Tuning a minibinder against a VRR-NUC domain-containing protein

A leucine on one helix of the target, a VRR-NUC domain-containing protein, lay against both the second and third helices of the starting minibinder. Basic side chains lined the same target helix, and another helix offered a largely hydrophobic patch nearby.

Target sequence: MTYEELKEQHNSQSKRSNPKHEESKLQRSCVTWFRLQYPEYVLFAVPNGGYRNVKEAAIMKAEGVLAGVADLFLMLPRKGYSGMFIEMKYGLGKQSNEQIKFQTNSEEQGYKYVVANSLEGFMSEMNSYIR

Starting binder: QIAKELMQLFIATQDDEVFDALLELAEKYAERVKGKKPSEMTPEEKQELKDAKIIMRFLMLYQKGAPPEELRAFLEEAQ

The two are predicted to dock like this:
Amino acid sequence: MTYEELKEQHNSQSKRSNPKHEESKLQRSCVTWFRLQYPEYVLFAVPNGGYRNVKEAAIMKAEGVLAGVADLFLMLPRKGYSGMFIEMKYGLGKQSNEQIKFQTNSEEQGYKYVVANSLEGFMSEMNSYIR
Amino acid sequence: QIAKELMQLFIATQDDEVFDALLELAEKYAERVKGKKPSEMTPEEKQELKDAKIIMRFLMLYQKGAPPEELRAFLEEAQ
Repeated sequence: MTYEELKEQHNSQSKRSNPKHEESKLQRSCVTWFRLQYPEYVLFAVPNGGYRNVKEAAIMKAEGVLAGVADLFLMLPRKGYSGMFIEMKYGLGKQSNEQIKFQTNSEEQGYKYVVANSLEGFMSEMNSYIR
Repeated sequence: QIAKELMQLFIATQDDEVFDALLELAEKYAERVKGKKPSEMTPEEKQELKDAKIIMRFLMLYQKGAPPEELRAFLEEAQ
């Protein structure tokens, strides 16, 4: 498969530089690296994508969607913690008030919580926690 | 091989679409060996796993700001 063939495959999916797309790309990179490096452990995403309107938001809340939940969870007890939440941020992105509240609650319940803003930082946090 | 060719192309162009192609290739290779022990992998699958790991380290170096000459050095050593 040539580069031109790969490029044609991607055209309908590709978006120009956009902070949301860059954060998504970072998260995909982290998940891919994790699956390659630690295939024996379970890392999963908490899909907390935005609601489309007020009625949809109310239904999602009634179904248990919680504002501020971290993007990823590592289902692995280590170092005295019951697991690790990972919040993805691109560049200089900051946590929202809801994310800070979730962080506080999770830490009070014995979970580790980290913010990762680069692939290298994510790799470092995973290696440190698991090894 | 396609992984090496794509990484060389990325060094030359730093094109975001080539970045995406590399990431997609690593994702595809990871999926092919999902749930397999090393003893269950064909030689081809073992090479794909190795290539996927090299791709992810390459992309990490780029994101840290490694210049083209450093990326080339990494690629030559990763053979």

Every structure and binding verdict here came from computation, and none from experiment. Each mutant of the binder was compared with the baseline, the best design up to that point.

1. The mutations were Leu6 to Phe, Glu24 to Ile and Lys53 to Val. Leu6 had grazed the target's Tyr3 and Leu6, Glu24 had hydrogen-bonded to its His10, and Lys53 had rested on its Leu36. The mutant badly underperformed in silico, yielding no reliable complex. Isoleucine cannot make that side-chain hydrogen bond, but any of the mutations could have been responsible.

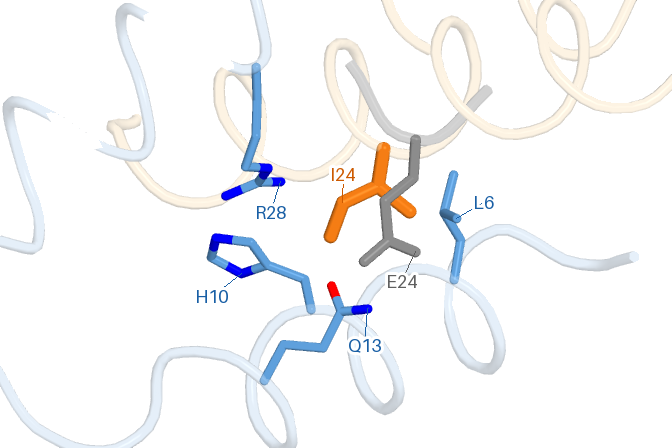
Glu24 to Ile near the target's Leu6, His10, Gln13 and Arg28, with the old side chain gray, the new one orange and target residues blue. Dashes in these pictures mark polar contacts in a single prediction; the text goes by what most predictions agree on, which may be fewer bonds.

2. Val33, on helix 2 and without steady target contact, became Ile. This mutant outperformed the baseline in silico and replaced it. Ile33 made no steady contact either, so the contacts did not explain the gain.

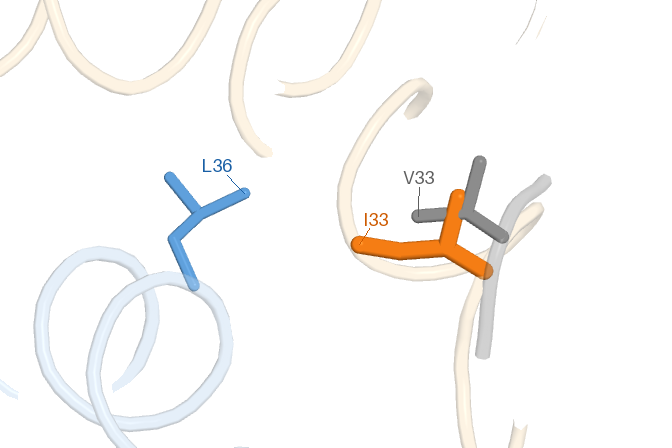
Val33 to Ile near the target's Leu36.

3. Lys64 to Thr changed a helix 3 residue that had packed against the target's Glu120 and formed a salt bridge with it. In silico, the mutant underperformed. Threonine still touched Glu120, but it is short and neutral, and the lost charge pairing was the likely cost.

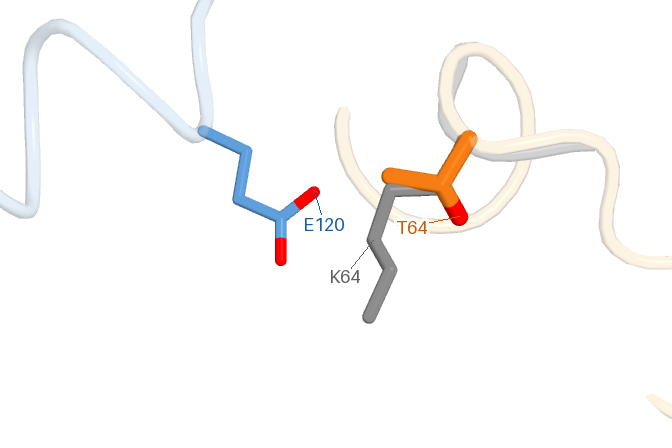
Lys64 to Thr by the target's Glu120, with the old binder overlaid on the new pose.

4. Ala26 to Leu, Leu49 to His and Lys53 to Glu came together. Ala26 had brushed the target's Thr32, while Leu49 had grazed and Lys53 had leaned on its Leu36. The combination underperformed by a wide margin in silico. Leu26 reached the target's Thr32 and Leu36, and His49 hydrogen-bonded to the Leu36 backbone, but Glu53 lost contact. The binder's Met56 also left the target's Ser29 and Thr32, and its Asp20 lost a salt bridge to Lys25, losses that may have outweighed the gains.

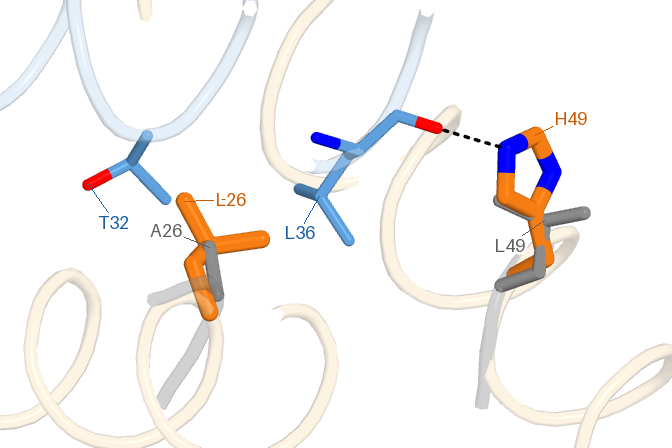
Ala26 to Leu and Leu49 to His by the target's Thr32 and Leu36, with the old binder overlaid on the new pose.

5. Leu23 became Glu and Met56 became Trp. Leu23 had covered the target's Arg28 and Ser29, and Met56 its Ser29, Thr32 and Trp33. The pair severely underperformed in silico, with no credible docking. Burying a charge or forcing in a bulky ring could each have spoiled this close packing.

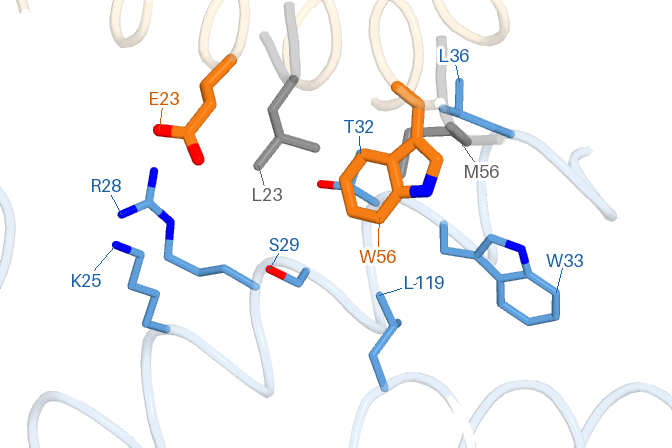
Leu23 to Glu and Met56 to Trp near the target's Arg28, Ser29, Thr32 and Trp33.

6. Leu23 to Ile and Lys64 to Arg were conservative mutations, facing the target's Arg28 and Ser29 and its Glu120 respectively. The mutant underperformed in silico. Both residues kept their partners, but the binder moved: its Asp20 switched from the target's Lys25 to Arg28, and its Lys53 left Leu36. Side-chain shape may therefore have mattered even with the chemistry preserved.

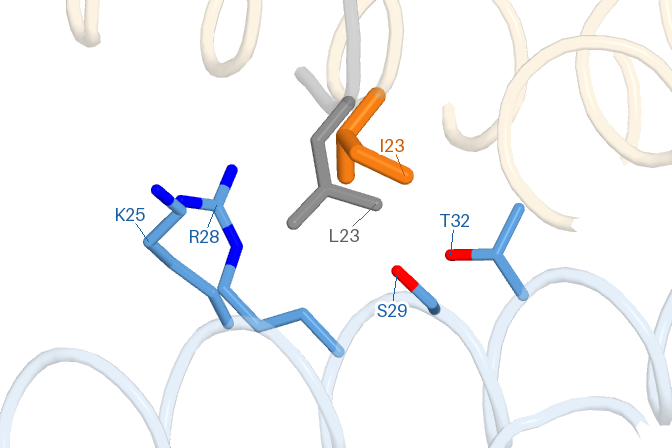
Leu23 to Ile near the target's Lys25, Arg28, Ser29 and Thr32.

7. This mutant carried Gln14 to Glu, Met60 to Leu and Gln63 to Glu. Gln14, in a loop, had no steady partner. Met60 had sat on the target's Leu119, Glu120 and Met123, with Gln63 grazing Leu119. It outperformed in silico, and all three mutations entered the baseline. Their contacts stayed the same, while the pose shifted and the binder's Asp20 lost its bridge to the target's Lys25. The less flexible leucine may have suited the hydrophobic patch, though its effect was not isolated.

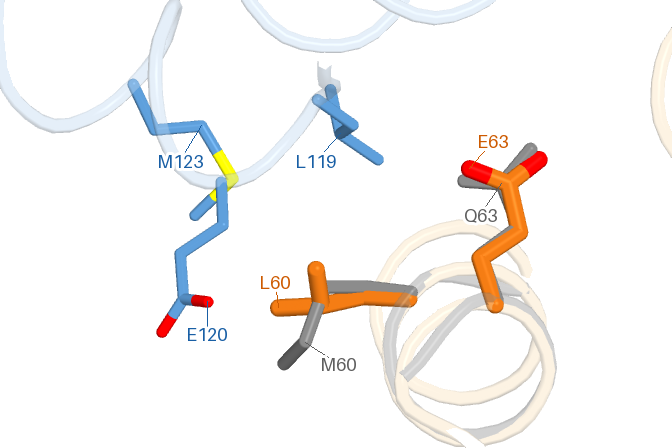
Met60 to Leu and Gln63 to Glu by the target's Leu119, Glu120 and Met123, with the old binder overlaid on the new pose.

8. Val18 went to Leu, Glu24 to Asp and Lys53 to Arg. Val18 had no steady contact, Glu24 now only skimmed the target's Arg28, and Lys53 lay on its Leu36. The mutant heavily underperformed in silico, and no dependable pose emerged. The old contacts did not explain why such mild substitutions cost so much.

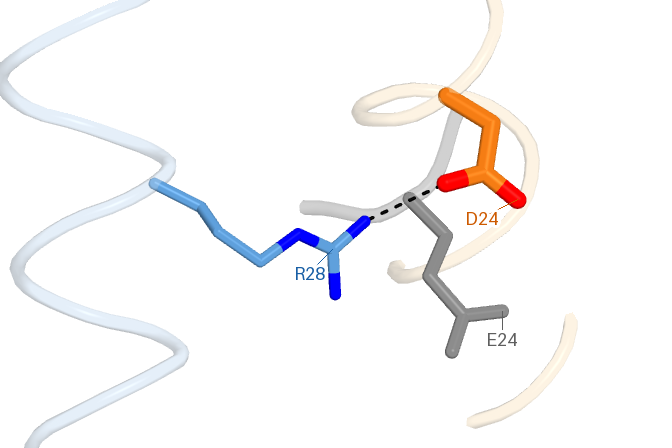
Glu24 to Asp near the target's Arg28.

9. The mutations were Glu24 to Tyr, Ala26 to Val, Glu63 to Pro and Lys64 to Glu. The first three sites had lightly touched the target's Arg28, Thr32 and Leu119 respectively, and Lys64 had paired with its Glu120. In silico this set underperformed drastically, leaving the binder without a convincing placement. Proline could have disrupted helix 3, and Glu64 would have faced a like charge.

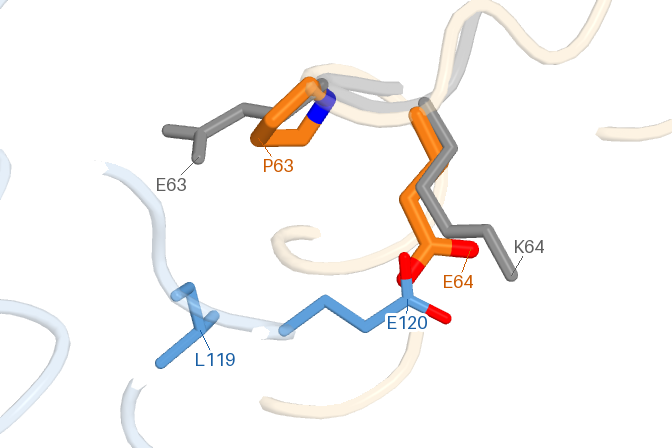
Glu63 to Pro and Lys64 to Glu by the target's Leu119 and Glu120, with the mutant overlaid on the earlier pose.

10. Asp16 to Asn and Glu17 to Ser removed two acids from helix 2. Asp16 had bridged to the target's Lys25 while sitting near its like-charged Glu22, and Glu17 had no steady partner by then. The mutant greatly underperformed in silico. Asn16 only brushed the target's Lys25 and Ser17 its His10, while the binder's Lys34 came near the like-charged Arg35. The altered charge pattern may have contributed, but the cause was not isolated.

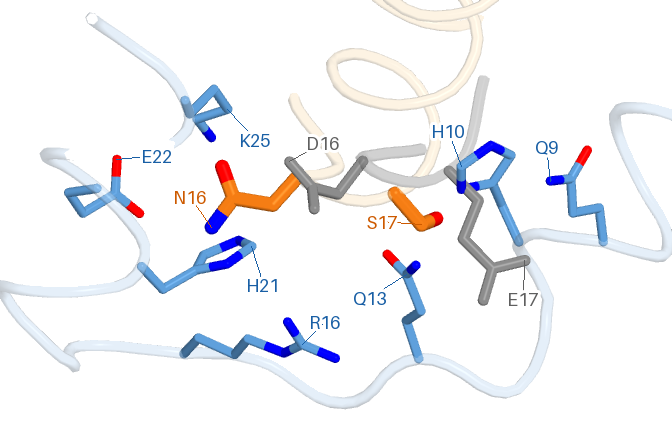
Asp16 to Asn and Glu17 to Ser near the target's His10, Glu22 and Lys25.

11. Lys34, a loop residue lacking steady target contact, became Gln. The mutant underperformed sharply in silico. The pose shifted and Gln34 just reached the target's Arg35, too slight a contact to explain the drop.

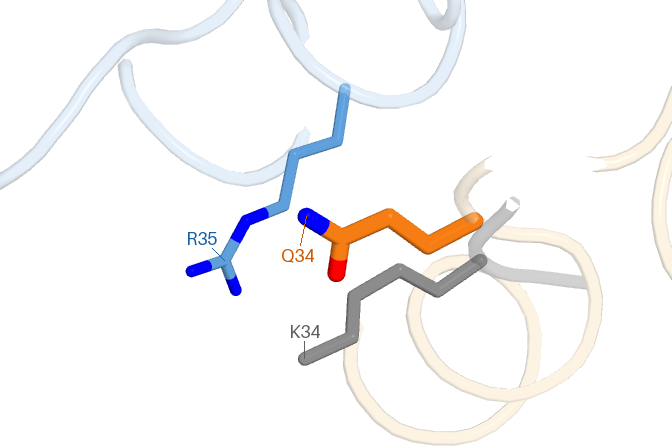
Lys34 to Gln near the target's Arg35.

12. Asp16 to Lys reversed a charge near the target's Glu22 and Lys25, and Leu49 to Arg lengthened a side chain that had grazed its Leu36. The pair outperformed in silico and became the baseline. Arg49 hydrogen-bonded to the target's Leu36 backbone and lay against Pro39. As the binder shifted, its Ala30 gained packing on the target's Thr32 and Arg35, while its Phe19 left Lys25 and its Leu23 left Arg28. Lys16 sat near the like-charged Lys25, so Arg49 seemed the likelier contributor, although neither was tested alone. The Asp16 salt bridge was evidently dispensable here.

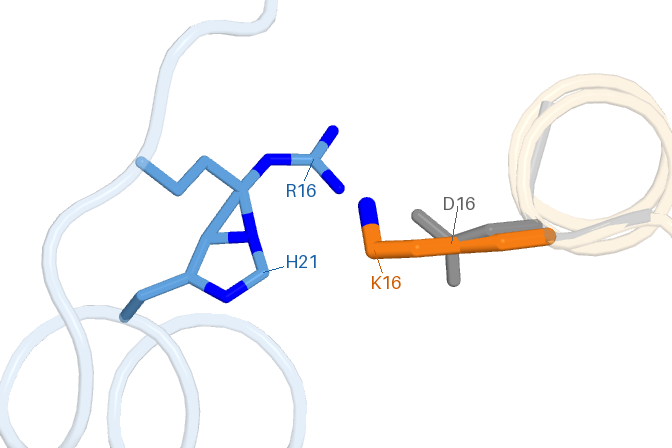
Asp16 to Lys near the target's Arg16 and His21, with the old binder overlaid on the new pose.

13. Lys34 to Gln, Lys53 to Gln and Leu59 to Phe were combined. Lys34 now pressed against the target's like-charged Arg35, Lys53 lay on its Leu36, and Leu59 had no steady contact. The mutant roughly matched the baseline in silico and was not kept. Gln34 hydrogen-bonded to Arg35, Gln53 stayed on Leu36 and Phe59 found no partner, so apparently better local chemistry brought no net gain.

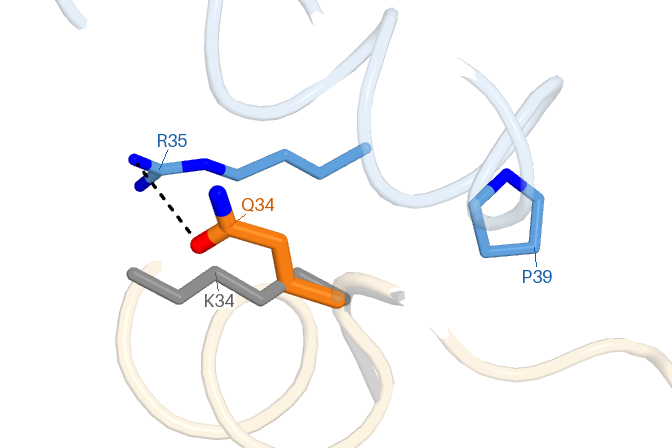
Lys34 to Gln by the target's Arg35 and Pro39, with the old binder overlaid on the new pose.

14. Lys53, resting on the target's Leu36, was changed to Gln by itself. In silico the result was about level, and the baseline stood. Gln53 kept the packing and added a hydrogen bond to the Leu36 backbone, perhaps offset by the binder's Glu27 losing its packing on the target's Arg28.

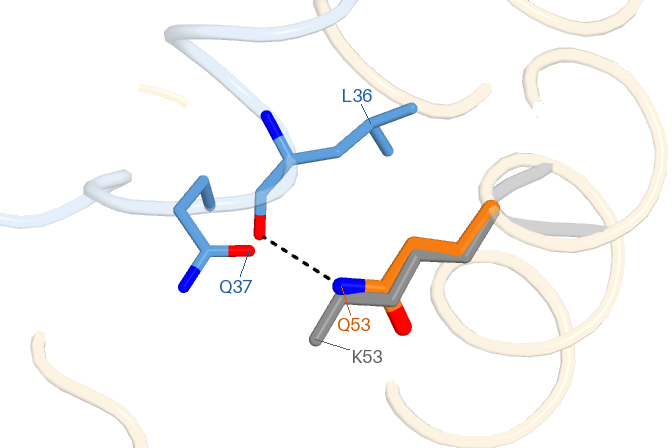
Lys53 to Gln by the target's Leu36 and Gln37, with the old binder overlaid on the new pose.

15. Ile33, by now nestled against the target's Leu36 and Pro39, became Trp. The mutant underperformed severely in silico, and no trustworthy complex was predicted. The indole ring was probably too large for a space that accommodated isoleucine.

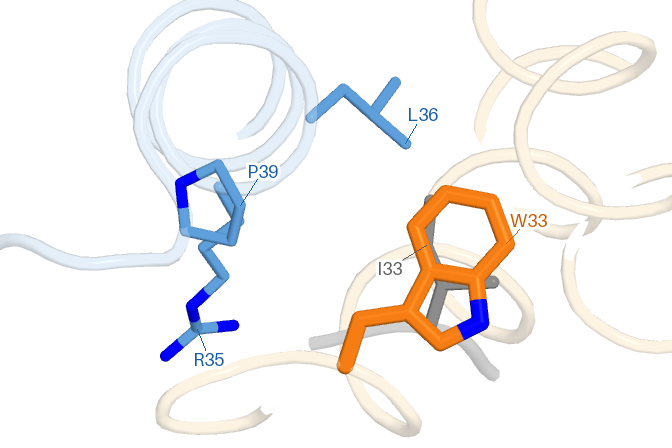
Ile33 to Trp near the target's Arg35, Leu36 and Pro39.

16. Lys34 to Gln was tried alone, with the lysine still against the target's Arg35. It tied approximately with the baseline in silico and was set aside. A hydrogen bond replaced both the repulsion and the packing, possibly an even trade. The contrast with mutant 11 showed how much a mutation's effect could depend on the surrounding design.

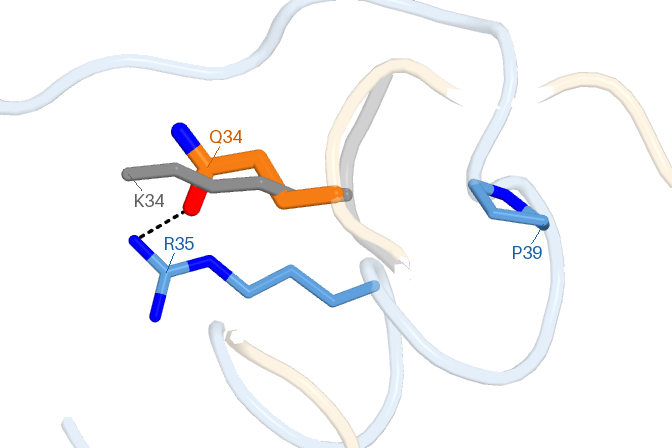
Lys34 to Gln near the target's Arg35 and Pro39.

17. Arg49 went to Leu and Met56 to Lys. Arg49 had engaged the target's Leu36 backbone and Pro39, and Met56 its Ser29 and Thr32. The mutant underperformed by a large margin in silico, with no well-defined pose. Leucine could not supply the side-chain hydrogen bond, and lysine put a charge in a packed site, so either could have hurt.

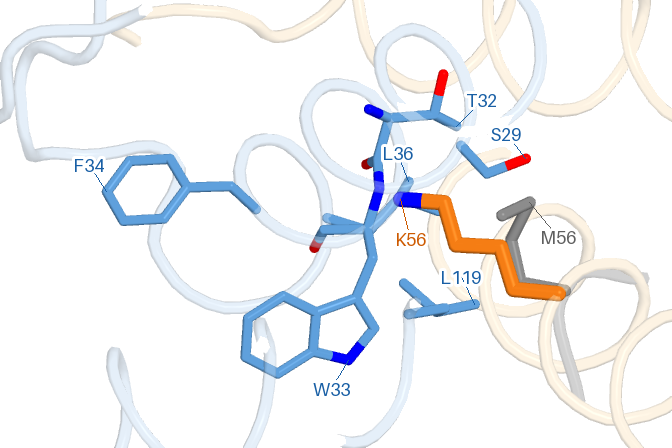
Met56 to Lys near the target's Ser29, Thr32 and Trp33, with the mutant overlaid on the earlier pose.

18. Lys34 to Gln and Lys53 to Gln were joined by Asp51 to Thr and Ala52 to Gly. Lys34 had touched the target's Arg35, Ala52 and Lys53 its Leu36, and Asp51 nothing steadily. This mutant outperformed in silico, and all four mutations were kept. Gln34 hydrogen-bonded to the target's Arg35, Gln53 to its Gln37, and Arg49 additionally to the Gln37 backbone. Gly52 only skimmed Leu36, and the binder's Glu31 lost a salt bridge to Arg35. Since each glutamine alone had been neutral in this background, the changes at 51 and 52 may have helped helix 3 settle.

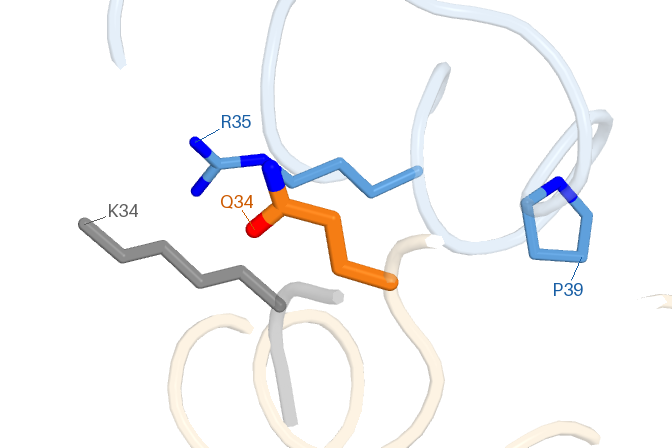
Lys34 to Gln by the target's Arg35 and Pro39.

19. Tyr29, which grazed the target's Leu36, became Phe, and Arg72, on helix 4 without steady contact, became Ala. The mutant performed much like the baseline in silico and was not adopted. Neither position's contacts changed, suggesting that the hydroxyl and the charge contributed little.

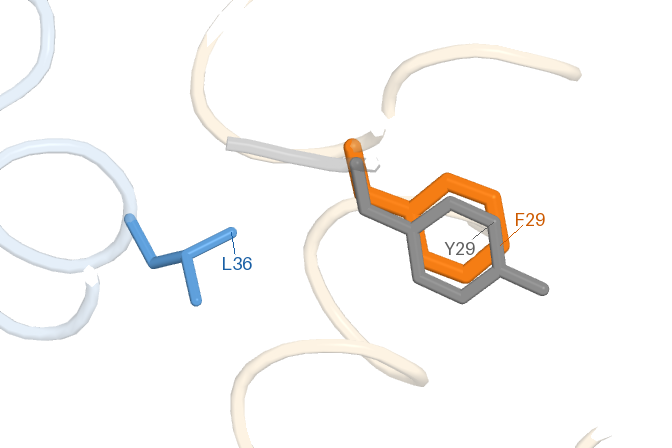
Tyr29 to Phe near the target's Leu36.

Mutant 18 was the best design overall, far outperforming the start in silico with a confidently predicted interface.

Final binder: QIAKELMQLFIATEDKEVFDALLELAEKYAERIQGKKPSEMTPEEKQERKTGQIIMRFLLLYEKGAPPEELRAFLEEAQ

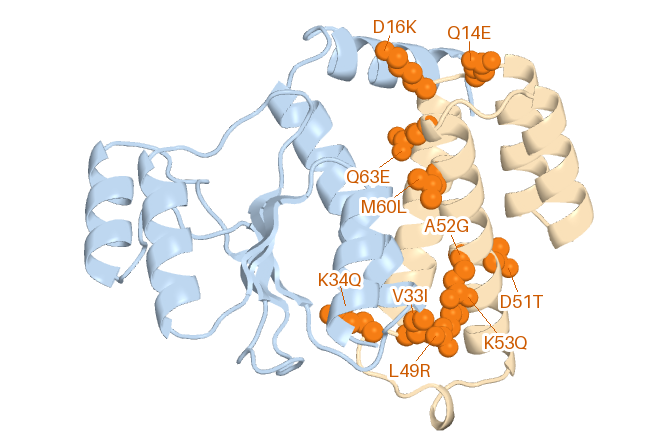
The final complex, with the target pale blue, the binder pale orange and side chains that differ from the start as orange spheres.

The predictions favored a binder that enclosed the target's Leu36 and Pro39 with modest hydrophobic side chains, namely Ala30 and Ile33, with Met41 also on Pro39. Long hydrogen-bonding side chains ringed this patch: Arg49 reached the target's backbone at Leu36 and Gln37, Gln53 met Gln37, and Gln34 met Arg35.

Elsewhere, the favored design placed nonpolar Leu23 on the target's Arg28, Met56 on its Ser29 and Thr32, and Leu60 on its Leu119 and Met123. The binder's acidic Asp20 and Glu27 paired with the target's Lys25 and Arg28, and its Lys64 with Glu120.

The clearest things to avoid, on these predictions, were a bulky ring at binder position 33 and loss of the positive charge at 64. Charge at 23, bulk or charge at 56, and proline in helix 3 were also disfavored, though only in mutants carrying other changes.